Target: ACT domain protein from *Haloquadratum walsbyi*

Target sequence: MSLAAETRAAARAHPWLVTALRADIINYRAAASFLDLEGDIDSVARALRRFGDSLNKFTTVGESDIPIRMHHGVDIVSDTHDMVQKQGEASVDILLRLNSEFIITADGQLSAIIVDTVPDMTISGFTTAIERVQMEDINIKAAGTLQDMFIVIVPRRKGASALRSVEAALTVIPTS

Starting binder sequence: GRRLRYEFPAVDPRARIVVVIQGGRMTVEIFNPELFTDDDRVAAEAFLRVVEARYRRELRRLR

A model of the two together, with the target as the first chain:
């Protein structure tokens, strides 16, 4: 395998590095040192530069009209038997279900941020939002995405902070 | 143009706040406000502060 091919493979093992190469913000010698490949650092750095030049430019959304909903008071129910009983009672909505785990509208100790995305932005919006919420040191209790929506579940007292984080994330969703 | 929409349902889902920001205007609609608990009101105030901050950013972009 050529040094160029080896360098590309090593860089691709770190998606964040590929993004930085696409954004043209990398110090190539530092990145070469990080990859720790056989070969002199200057040769690896030149290979990284050539690889970066071959990539599509990194871009983000400049504008979006994505609706956001904040549910104050949601709960996780882990028992299908209990879930059947709760649905027989007053208006309980299921916001997310994974196997026998249900997130429902209830007077619980959690909040949900629900985002109705546009086509082709759901996964990118979701990952951007999750990363931003984690950056704010907010504990994510559950999260999910399907088709044109995603949901993030956080402690009840962190609902507004999570809303702010998600809203900010939606202005910088990667488009390429 | 751009239309931003935010919704805050209370614990009782018959009560909610809907905010639309469009064309330099912020419209707030509150449904069944008597069903908000005191805890709902505290959370709603925090929600509205986040949305108002976004509204101020939109106004700056329109200038």
């Amino acid at each position: 395998m050529s040094l160029a091919a080896e360098t590309r493979a090593a860089a691709r093992a770190h998606p964040w590095l590929v993004t930085a190469l696409r954004a043209d913000i990398i110090n190539y010698r530092a990145a070469a040192s990080f990859l720790d490949l056989e070969g002199d650092i200057d040769s690896v750095a030149r290979a990284l530069r050539r690889f970066g030049d071959s990539l599509n430019k990194f871009t983000t959304v400049g504008e979006s009209d994505i609706p956001i909903r904040m549910h104050h008071g949601v709960d996780i129910v882990s028992d299908t038997h209990d879930m059947v009983q709760k649905q027989g009672e007053a208006s309980v909505d299921i916001l997310l279900r994974l196997n026998s785990e249900f997130i429902i509208t209830a007077d619980g100790q959690l909040s949900a941020i629900i985002v109705d995305t546009v086509p082709d932005m759901t996964i990118s919006g979701f990952t951007t939002a999750i990363e931003r919420v984690q950056m704010e040191d907010i504990n994510i209790k559950a999260a999910g995405t399907l088709q044109d929506m995603f949901i993030v579940i956080v402690p009840r007292r962190k609902g507004a902070s999570a809303l702010r984080s998600v809203e900010a994330a939606l202005t910088v969703i990667p488009t390429s | 143009g751009r239309r931003l929409r935010y919704e805050f349902p209370a614990v009782d889902p018959r009560a909610r706040i809907v905010v639309v920001i469009q064309g330099g205007r912020m419209t707030v609609e509150i449904f069944n406000p008597e069903l908000f608990t005191d805890d709902d009101r505290v959370a709603a105030e925090a929600f509205l502060r986040v949305v108002e901050a976004r509204y101020r950013r939109e106004l700056r972009r329109l200038r």

All the structures and binding effects described here were computed; none was measured in an experiment.

## Phe47Glu

The first mutant carried a single change, Phe47Glu, on the binder's helix, and it is predicted to be severely damaging. In the starting design, Phe47 packed against the target's Met70 and Leu163, two greasy side chains. With glutamate there, the model no longer placed the binder with confidence, so there are no new contacts to read. The likely reason is that a charged side chain is a poor partner for a hydrophobic patch. The starting design remained the running best.

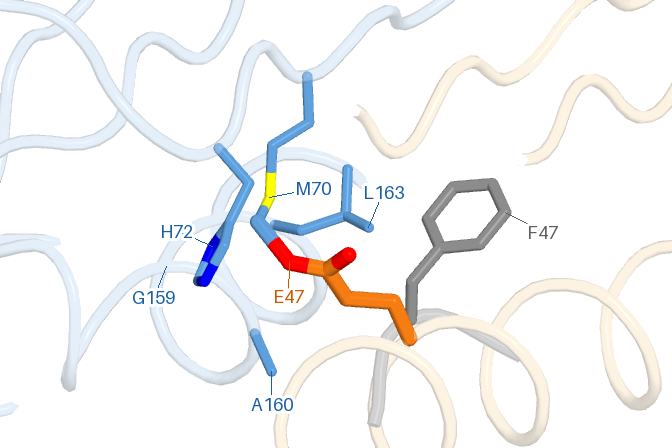
Close-up of Phe47Glu near the target's Met70, Ala160 and Leu163, with the old side chain in gray, the new one in orange and the target's residues in blue. Dashes in these pictures mark polar contacts in a single prediction; only those that persist from model to model count as bonds in the text.

## Phe8Trp/Asp40Leu

This mutant paired Phe8Trp, on the binder's first strand, with Asp40Leu, on the helix. Together they are expected to reduce affinity greatly. Phe8 had packed on the target's Met70 and His72, while Asp40 only grazed His72. The mutant's pose was too uncertain to show what replaced those contacts. Tryptophan is larger than phenylalanine and may not fit the same space, but the two changes came together, so neither can be blamed alone. The starting design was kept.

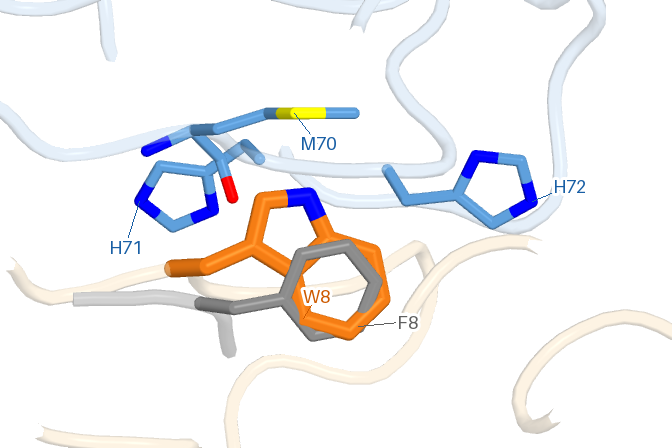
Close-up of Phe8Trp near the target's Met70, His71 and His72, with the mutant laid onto the earlier design's pose.

## Arg3Trp

Arg3Trp changed a loop residue just ahead of the first strand, and predicted affinity decreased, though less drastically than in the previous mutants. Arg3's listed contact was a hydrogen bond from its backbone to the target's Asp65, so its side chain had no clear role. The model gave no reliable placement for the tryptophan version, and the contacts don't explain the loss. The starting design still stood as the running best.

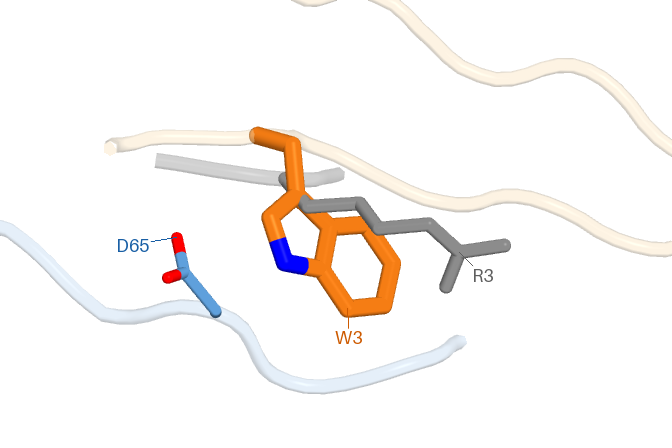
Close-up of Arg3Trp near the target's Asp65.

## Arg5Met/Arg54Asn

Here Arg5Met, on the first strand, was combined with Arg54Asn, on the helix. Predicted binding was strongly reduced. Arg5 paired with the target's Ile68 through backbone hydrogen bonds, which do not depend directly on its side chain. Arg54 used its side chain, packing on the target's Glu167 and forming a salt bridge with it. The new pose could not be trusted, so no replacement contacts are known. Asparagine has no charge to offer Glu167, which may account for part of the loss, but the pair was never separated. Neither change was carried forward.

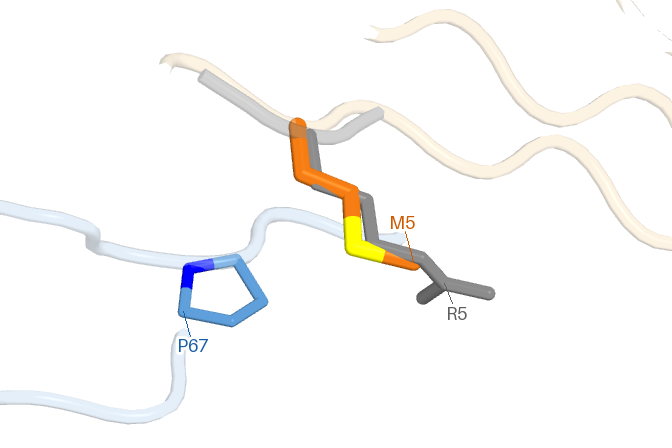
Close-up of Arg5Met near the target's Pro67.

## Val50Ser

Val50Ser altered the middle of the helix, and the change is predicted to be very damaging. Val50 had packed against the target's Ala160, Leu163 and Arg164. Once serine took its place, the modelled complex lost its confident arrangement. Serine is smaller and more polar than valine, so it probably gives up much of the hydrophobic contact this spot relied on. The running best was unchanged.

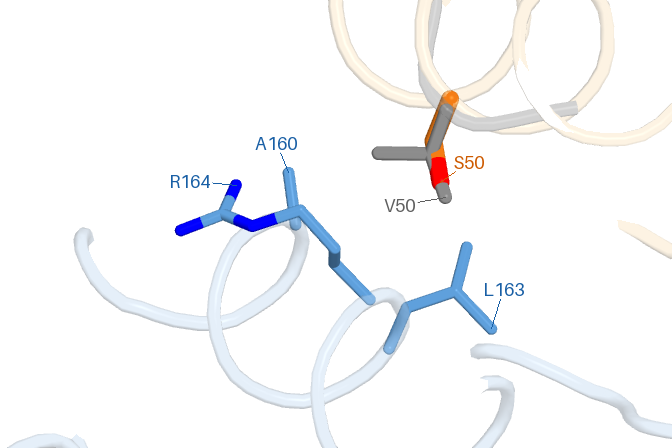
Close-up of Val50Ser near the target's Ala160, Leu163 and Arg164, with the mutant laid onto the earlier design's pose.

## Pro9Gln/Asp39Glu

This mutant joined Pro9Gln, near the end of the first strand, to Asp39Glu, at the start of the helix. The pair is expected to enhance affinity by a large margin. Pro9 had packed on the target's Arg69 and His71. Gln9 instead formed backbone hydrogen bonds with Met70 and His72, and it also packed on and hydrogen-bonded to His71. Glu39 kept the salt bridge to the target's Arg156 but lost Asp39's hydrogen bond to His72. Nearby, Val11 gained backbone pairing and packing with His72.

Proline lacks the backbone hydrogen that strand pairing normally uses, so its removal plausibly helped, though the share owed to each change is unknown. Both were carried forward: the running best now had Gln9 and Glu39.

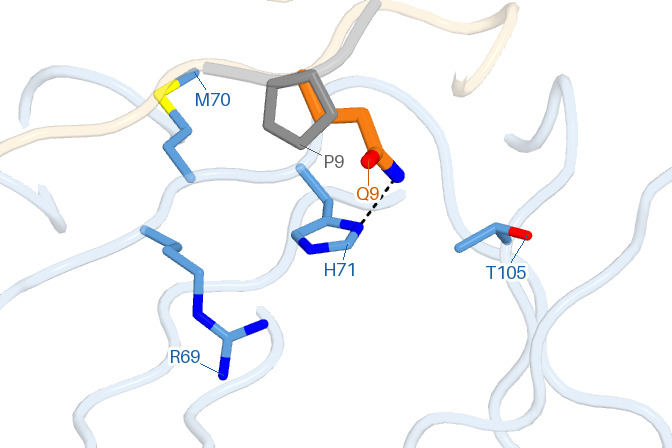
Close-up of Pro9Gln near the target's Arg69, Met70, His71 and Thr105.

## Arg2His/Arg3His

Two neighboring loop residues were changed here, Arg2His and Arg3His, and predicted binding was essentially unchanged. Arg2 had packed on the target's Glu63 and formed a salt bridge with it; His2 kept the packing but not the salt bridge. Arg3 had made only slight contact with Asp65, whereas His3 formed a backbone hydrogen bond to it. That gain may have offset the lost salt bridge. With no clear advantage, the mutant did not replace the running best.

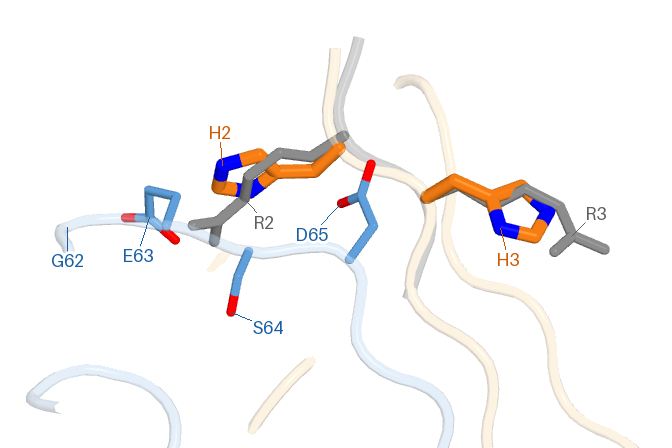
Close-up of Arg2His and Arg3His near the target's Gly62, Glu63, Ser64 and Asp65.

## Ala10Glu

Ala10Glu placed a charged side chain in the loop after the first strand, and it is predicted to reduce affinity sharply. Ala10 had touched the target's His72 only lightly, and Glu10 did little more, brushing His72 and Arg156. The surroundings shifted: Val11 lost its pairing and packing with His72 and packed on Gly73 and Ala106 instead, while Phe47 lost its packing on Met70. The weakened Phe47 contact may be part of the cost, but the contacts don't fully explain so large a drop. Ala10 stayed in the running best.

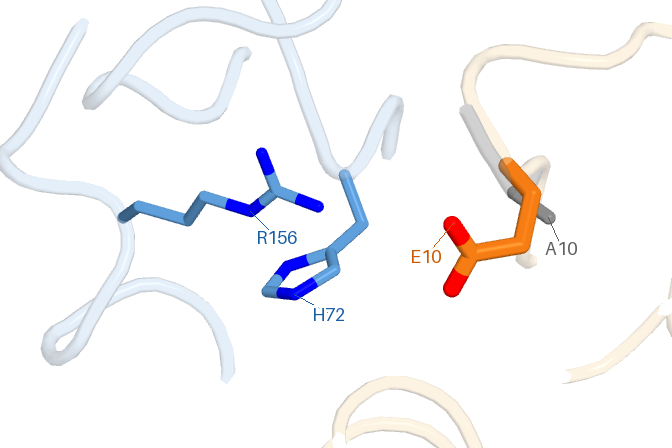
Close-up of Ala10Glu near the target's His72 and Arg156.

## Arg3Phe/Ala10Ile

The next mutant combined Arg3Phe and Ala10Ile, both in loops flanking the first strand. The combination is predicted to be tolerated, with affinity about level. Phe3 touched the target's Asp65 as lightly as Arg3 had, and Ile10 made only slight contact with His71 and His72. Val11 gave up its pairing and packing with His72 and moved onto Ala106, while Glu39 gained a hydrogen bond to His72 and packed on it. These gains and losses plausibly balanced. The running best kept Arg3 and Ala10.

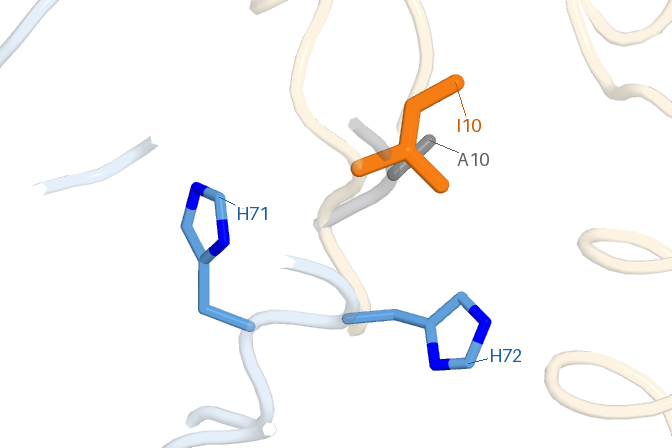
Close-up of Ala10Ile near the target's His71 and His72.

## Gln9Leu/Ala46Ile

Gln9Leu, on the first strand, came with Ala46Ile, on the helix, and predicted affinity decreased. Leu9 retained the backbone hydrogen bonds with the target's Met70 and His72 and packed on Arg69 and His71, but it lost the side-chain hydrogen bond to His71. Ile46 packed on Ala160, which Ala46 had barely reached. Meanwhile Phe47 lost its contact with Met70, and Val11 lost its contacts with His72. The bulkier isoleucine may have disturbed the neighboring Phe47, but the leucine could equally be at fault. The running best was retained.

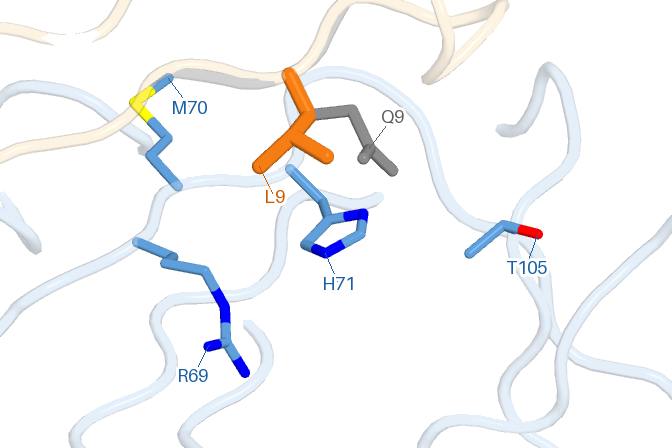
Close-up of Gln9Leu near the target's Arg69, Met70, His71 and Thr105.

## Arg2Glu

Arg2Glu reversed the charge of a loop residue, and predicted binding was reduced. Arg2 had packed on the target's Glu63 and bridged to it; Glu2 did neither, only skimming Gly62 and Ser64. Arg3 did pick up a salt bridge with Asp65, but this apparently was not enough to compensate. Like charges repel, so a glutamate is an unsuitable neighbor for Glu63. Arg2 stayed in place.

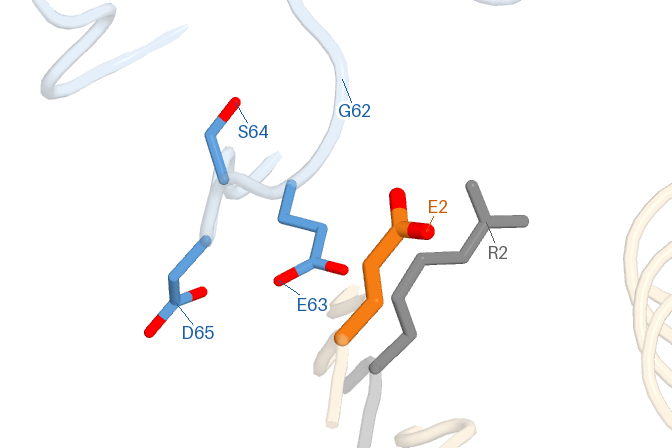
Close-up of Arg2Glu near the target's Gly62, Glu63, Ser64 and Asp65.

## Leu4Ile/Arg5Tyr

Leu4Ile and Arg5Tyr changed adjacent residues on the first strand, with no meaningful shift in predicted affinity. Ile4 packed on the target's Asp65, where Leu4 had made only marginal contact. Tyr5 kept the backbone pairing with Ile68 and added packing on Pro67. Around them, Arg2 swapped its salt bridge with Glu63 for a hydrogen bond to that residue's backbone, Arg57 formed a salt bridge with Glu63, and Val11 lost its contacts with His72. The preserved strand pairing probably helps explain why the pair was tolerated. The running best did not change.

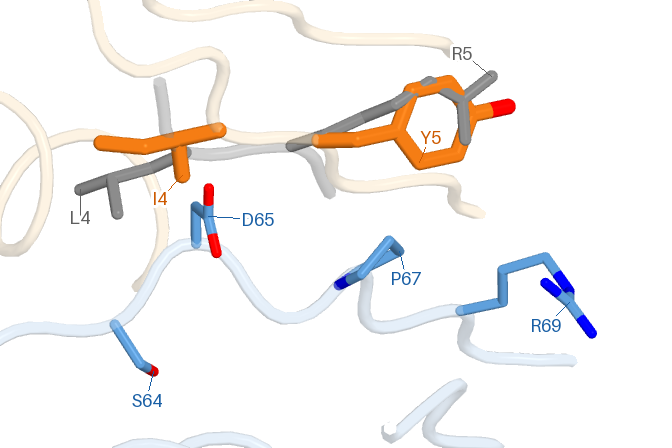
Close-up of Leu4Ile and Arg5Tyr near the target's Ser64, Asp65, Pro67 and Arg69.

## Glu7Arg/Ala10Asn

This mutant brought together Glu7Arg, in the middle of the first strand, and Ala10Asn, in the loop beyond it. It is predicted to be highly damaging. Arg7 kept both the backbone pairing with the target's Ile68 and Met70 and the packing on Arg69. Asn10 made only faint contact with His72 and Arg156. What changed at position 7 was the charge: glutamate is opposite to Arg69, whereas arginine is alike and would be repelled. That is a reasonable suspicion, but Ala10Asn may also have contributed. Neither change was kept.

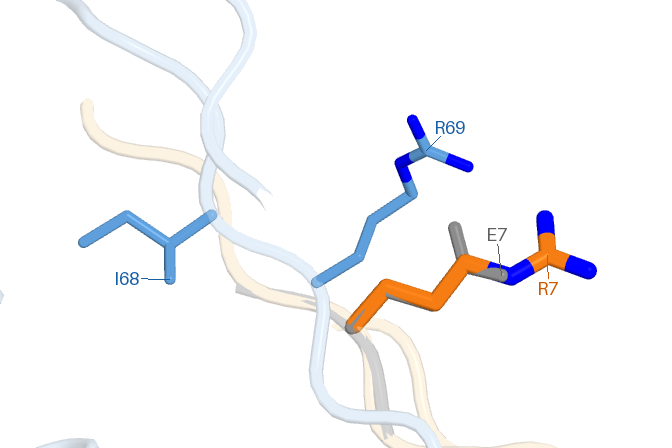
Close-up of Glu7Arg near the target's Ile68 and Arg69.

## Phe47Leu/Arg54Asn

Two helix changes, Phe47Leu and Arg54Asn, were made at once, and a large drop in affinity is expected. Leu47 still packed on the target's Leu163, but it traded Met70 for Ile68. Asn54 lost both the packing and the salt bridge that Arg54 made with Glu167, leaving only a glancing contact with Asp65. Val50 also lost its packing on Ala160. A smaller side chain at 47 and a missing positive charge at 54 could both matter, and this mutant cannot rank them. The running best still carried Phe47 and Arg54.

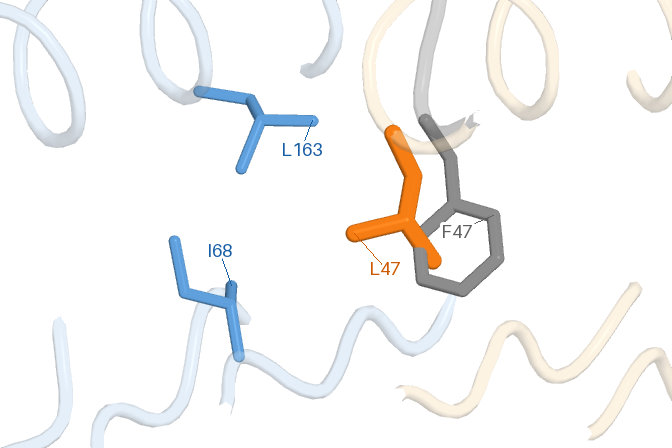
Close-up of Phe47Leu near the target's Ile68 and Leu163, with the old binder laid onto the new pose.

## Gln9Tyr

Gln9Tyr returned to the first strand as a lone change, and it is predicted to be advantageous, by a clear margin. Tyr9 kept the backbone hydrogen bonds with the target's Met70 and His72. It gave up glutamine's side-chain hydrogen bond to His71 but packed on both Arg69 and His71. Val11 lost its contacts with His72, and Leu4 gained packing on Asp65. The broad aromatic ring probably offers more packing surface than glutamine did. Tyr9 joined Glu39 in the running best.

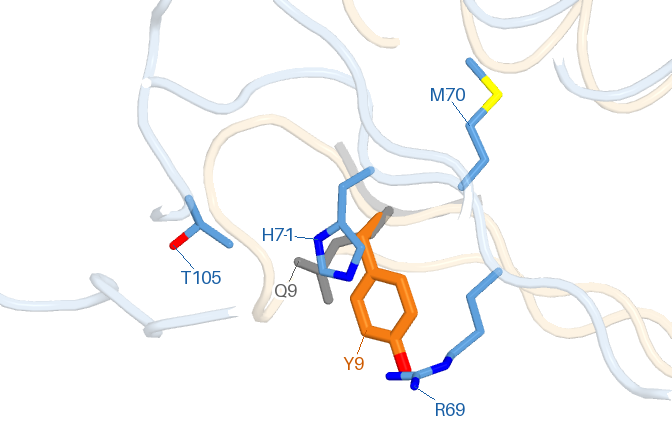
Close-up of Gln9Tyr near the target's Arg69, Met70, His71 and Thr105.

## Arg5Glu/Tyr9Pro

Arg5Glu and Tyr9Pro altered two positions on the first strand, and predicted affinity fell steeply. Arg5 had paired with the target's Ile68 through its backbone; Tyr9 had paired with Met70 and His72 and packed on Arg69 and His71. The mutant's model was too unsure to show which of these survived. Proline cannot take a full part in strand pairing, a likely handicap at position 9, though the effect of Arg5Glu was not isolated. The running best kept Arg5 and Tyr9.

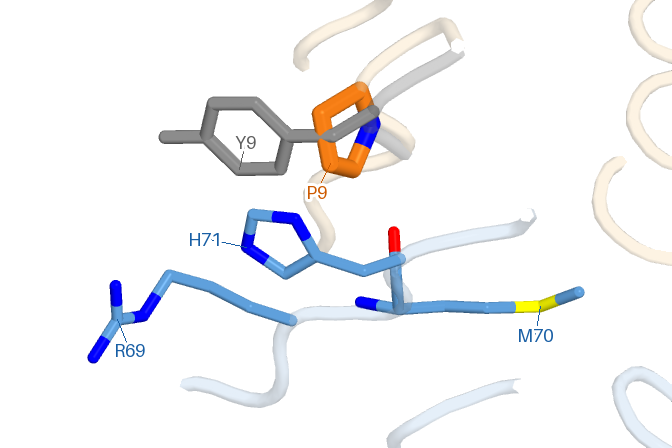
Close-up of Tyr9Pro near the target's Arg69, Met70 and His71, with the mutant laid onto the earlier design's pose.

## Arg14Gln

Arg14Gln removed a positive charge from a loop, and predicted binding was much the same. Both Arg14 and Gln14 made only slight contact with the target's Ser91. With so little interaction at stake, a neutral result is unsurprising. The running best was left as it stood.

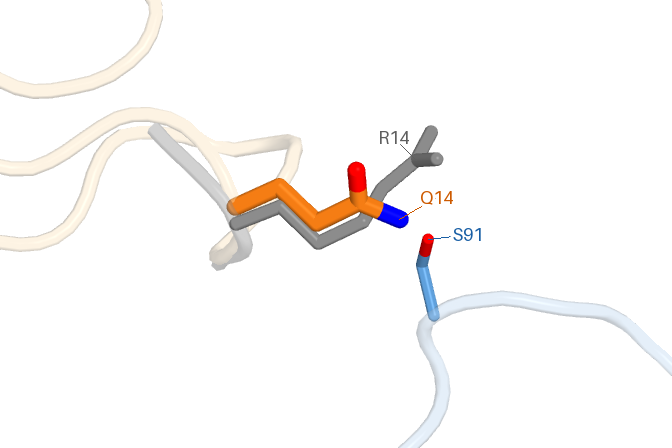
Close-up of Arg14Gln near the target's Ser91.

## The final design

The overall best was the mutant that introduced Tyr9. It differs from the starting design by Pro9Tyr and Asp39Glu, and its predicted affinity is far higher.

Final binder sequence: GRRLRYEFYAVDPRARIVVVIQGGRMTVEIFNPELFTDEDRVAAEAFLRVVEARYRRELRRLR

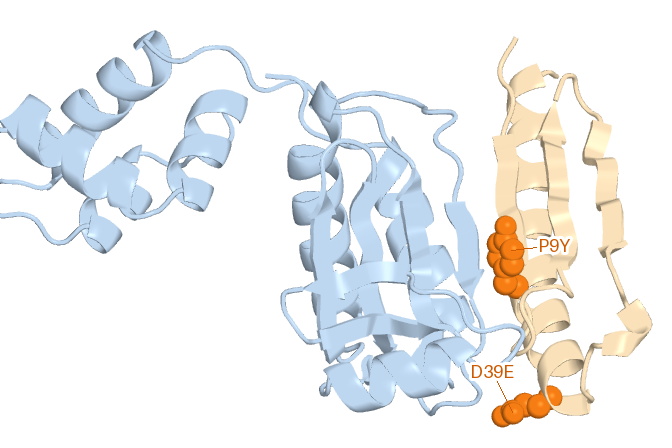
The whole final complex, with the target in pale blue, the binder in pale orange and the side chains that differ from the start as orange spheres.

## What this target wants from a binder

The predictions favor a binder strand that pairs with the target's Ile68 to His72 stretch. Position 9 should allow backbone pairing and carry a broad side chain over Arg69 and His71: tyrosine was favored over glutamine, while both mutants that exchanged proline with another residue point against proline, though each included a second change. At position 7, glutamate suits the nearby Arg69, and arginine is a doubtful choice.

The helix needs hydrophobic side chains facing the target. Phenylalanine at 47 serves Met70 and Leu163, and valine at 50 serves Ala160 and Leu163; a charge at 47 or a small polar residue at 50 is best avoided. Phenylalanine at 8 also looks worth keeping, with less certainty. Arginine at 54 complements Glu167, and both mutants that lost it fared badly, although always alongside another change. Glutamate at 39 keeps a salt bridge with Arg156, but its own benefit was never isolated.

At the edges, position 2 should not be negative beside Glu63. Position 3 tolerated histidine and phenylalanine in paired mutants, but not tryptophan alone. Position 10 accepted isoleucine in a pair, while glutamate there was costly. Position 14 appears free to vary, at least between arginine and glutamine.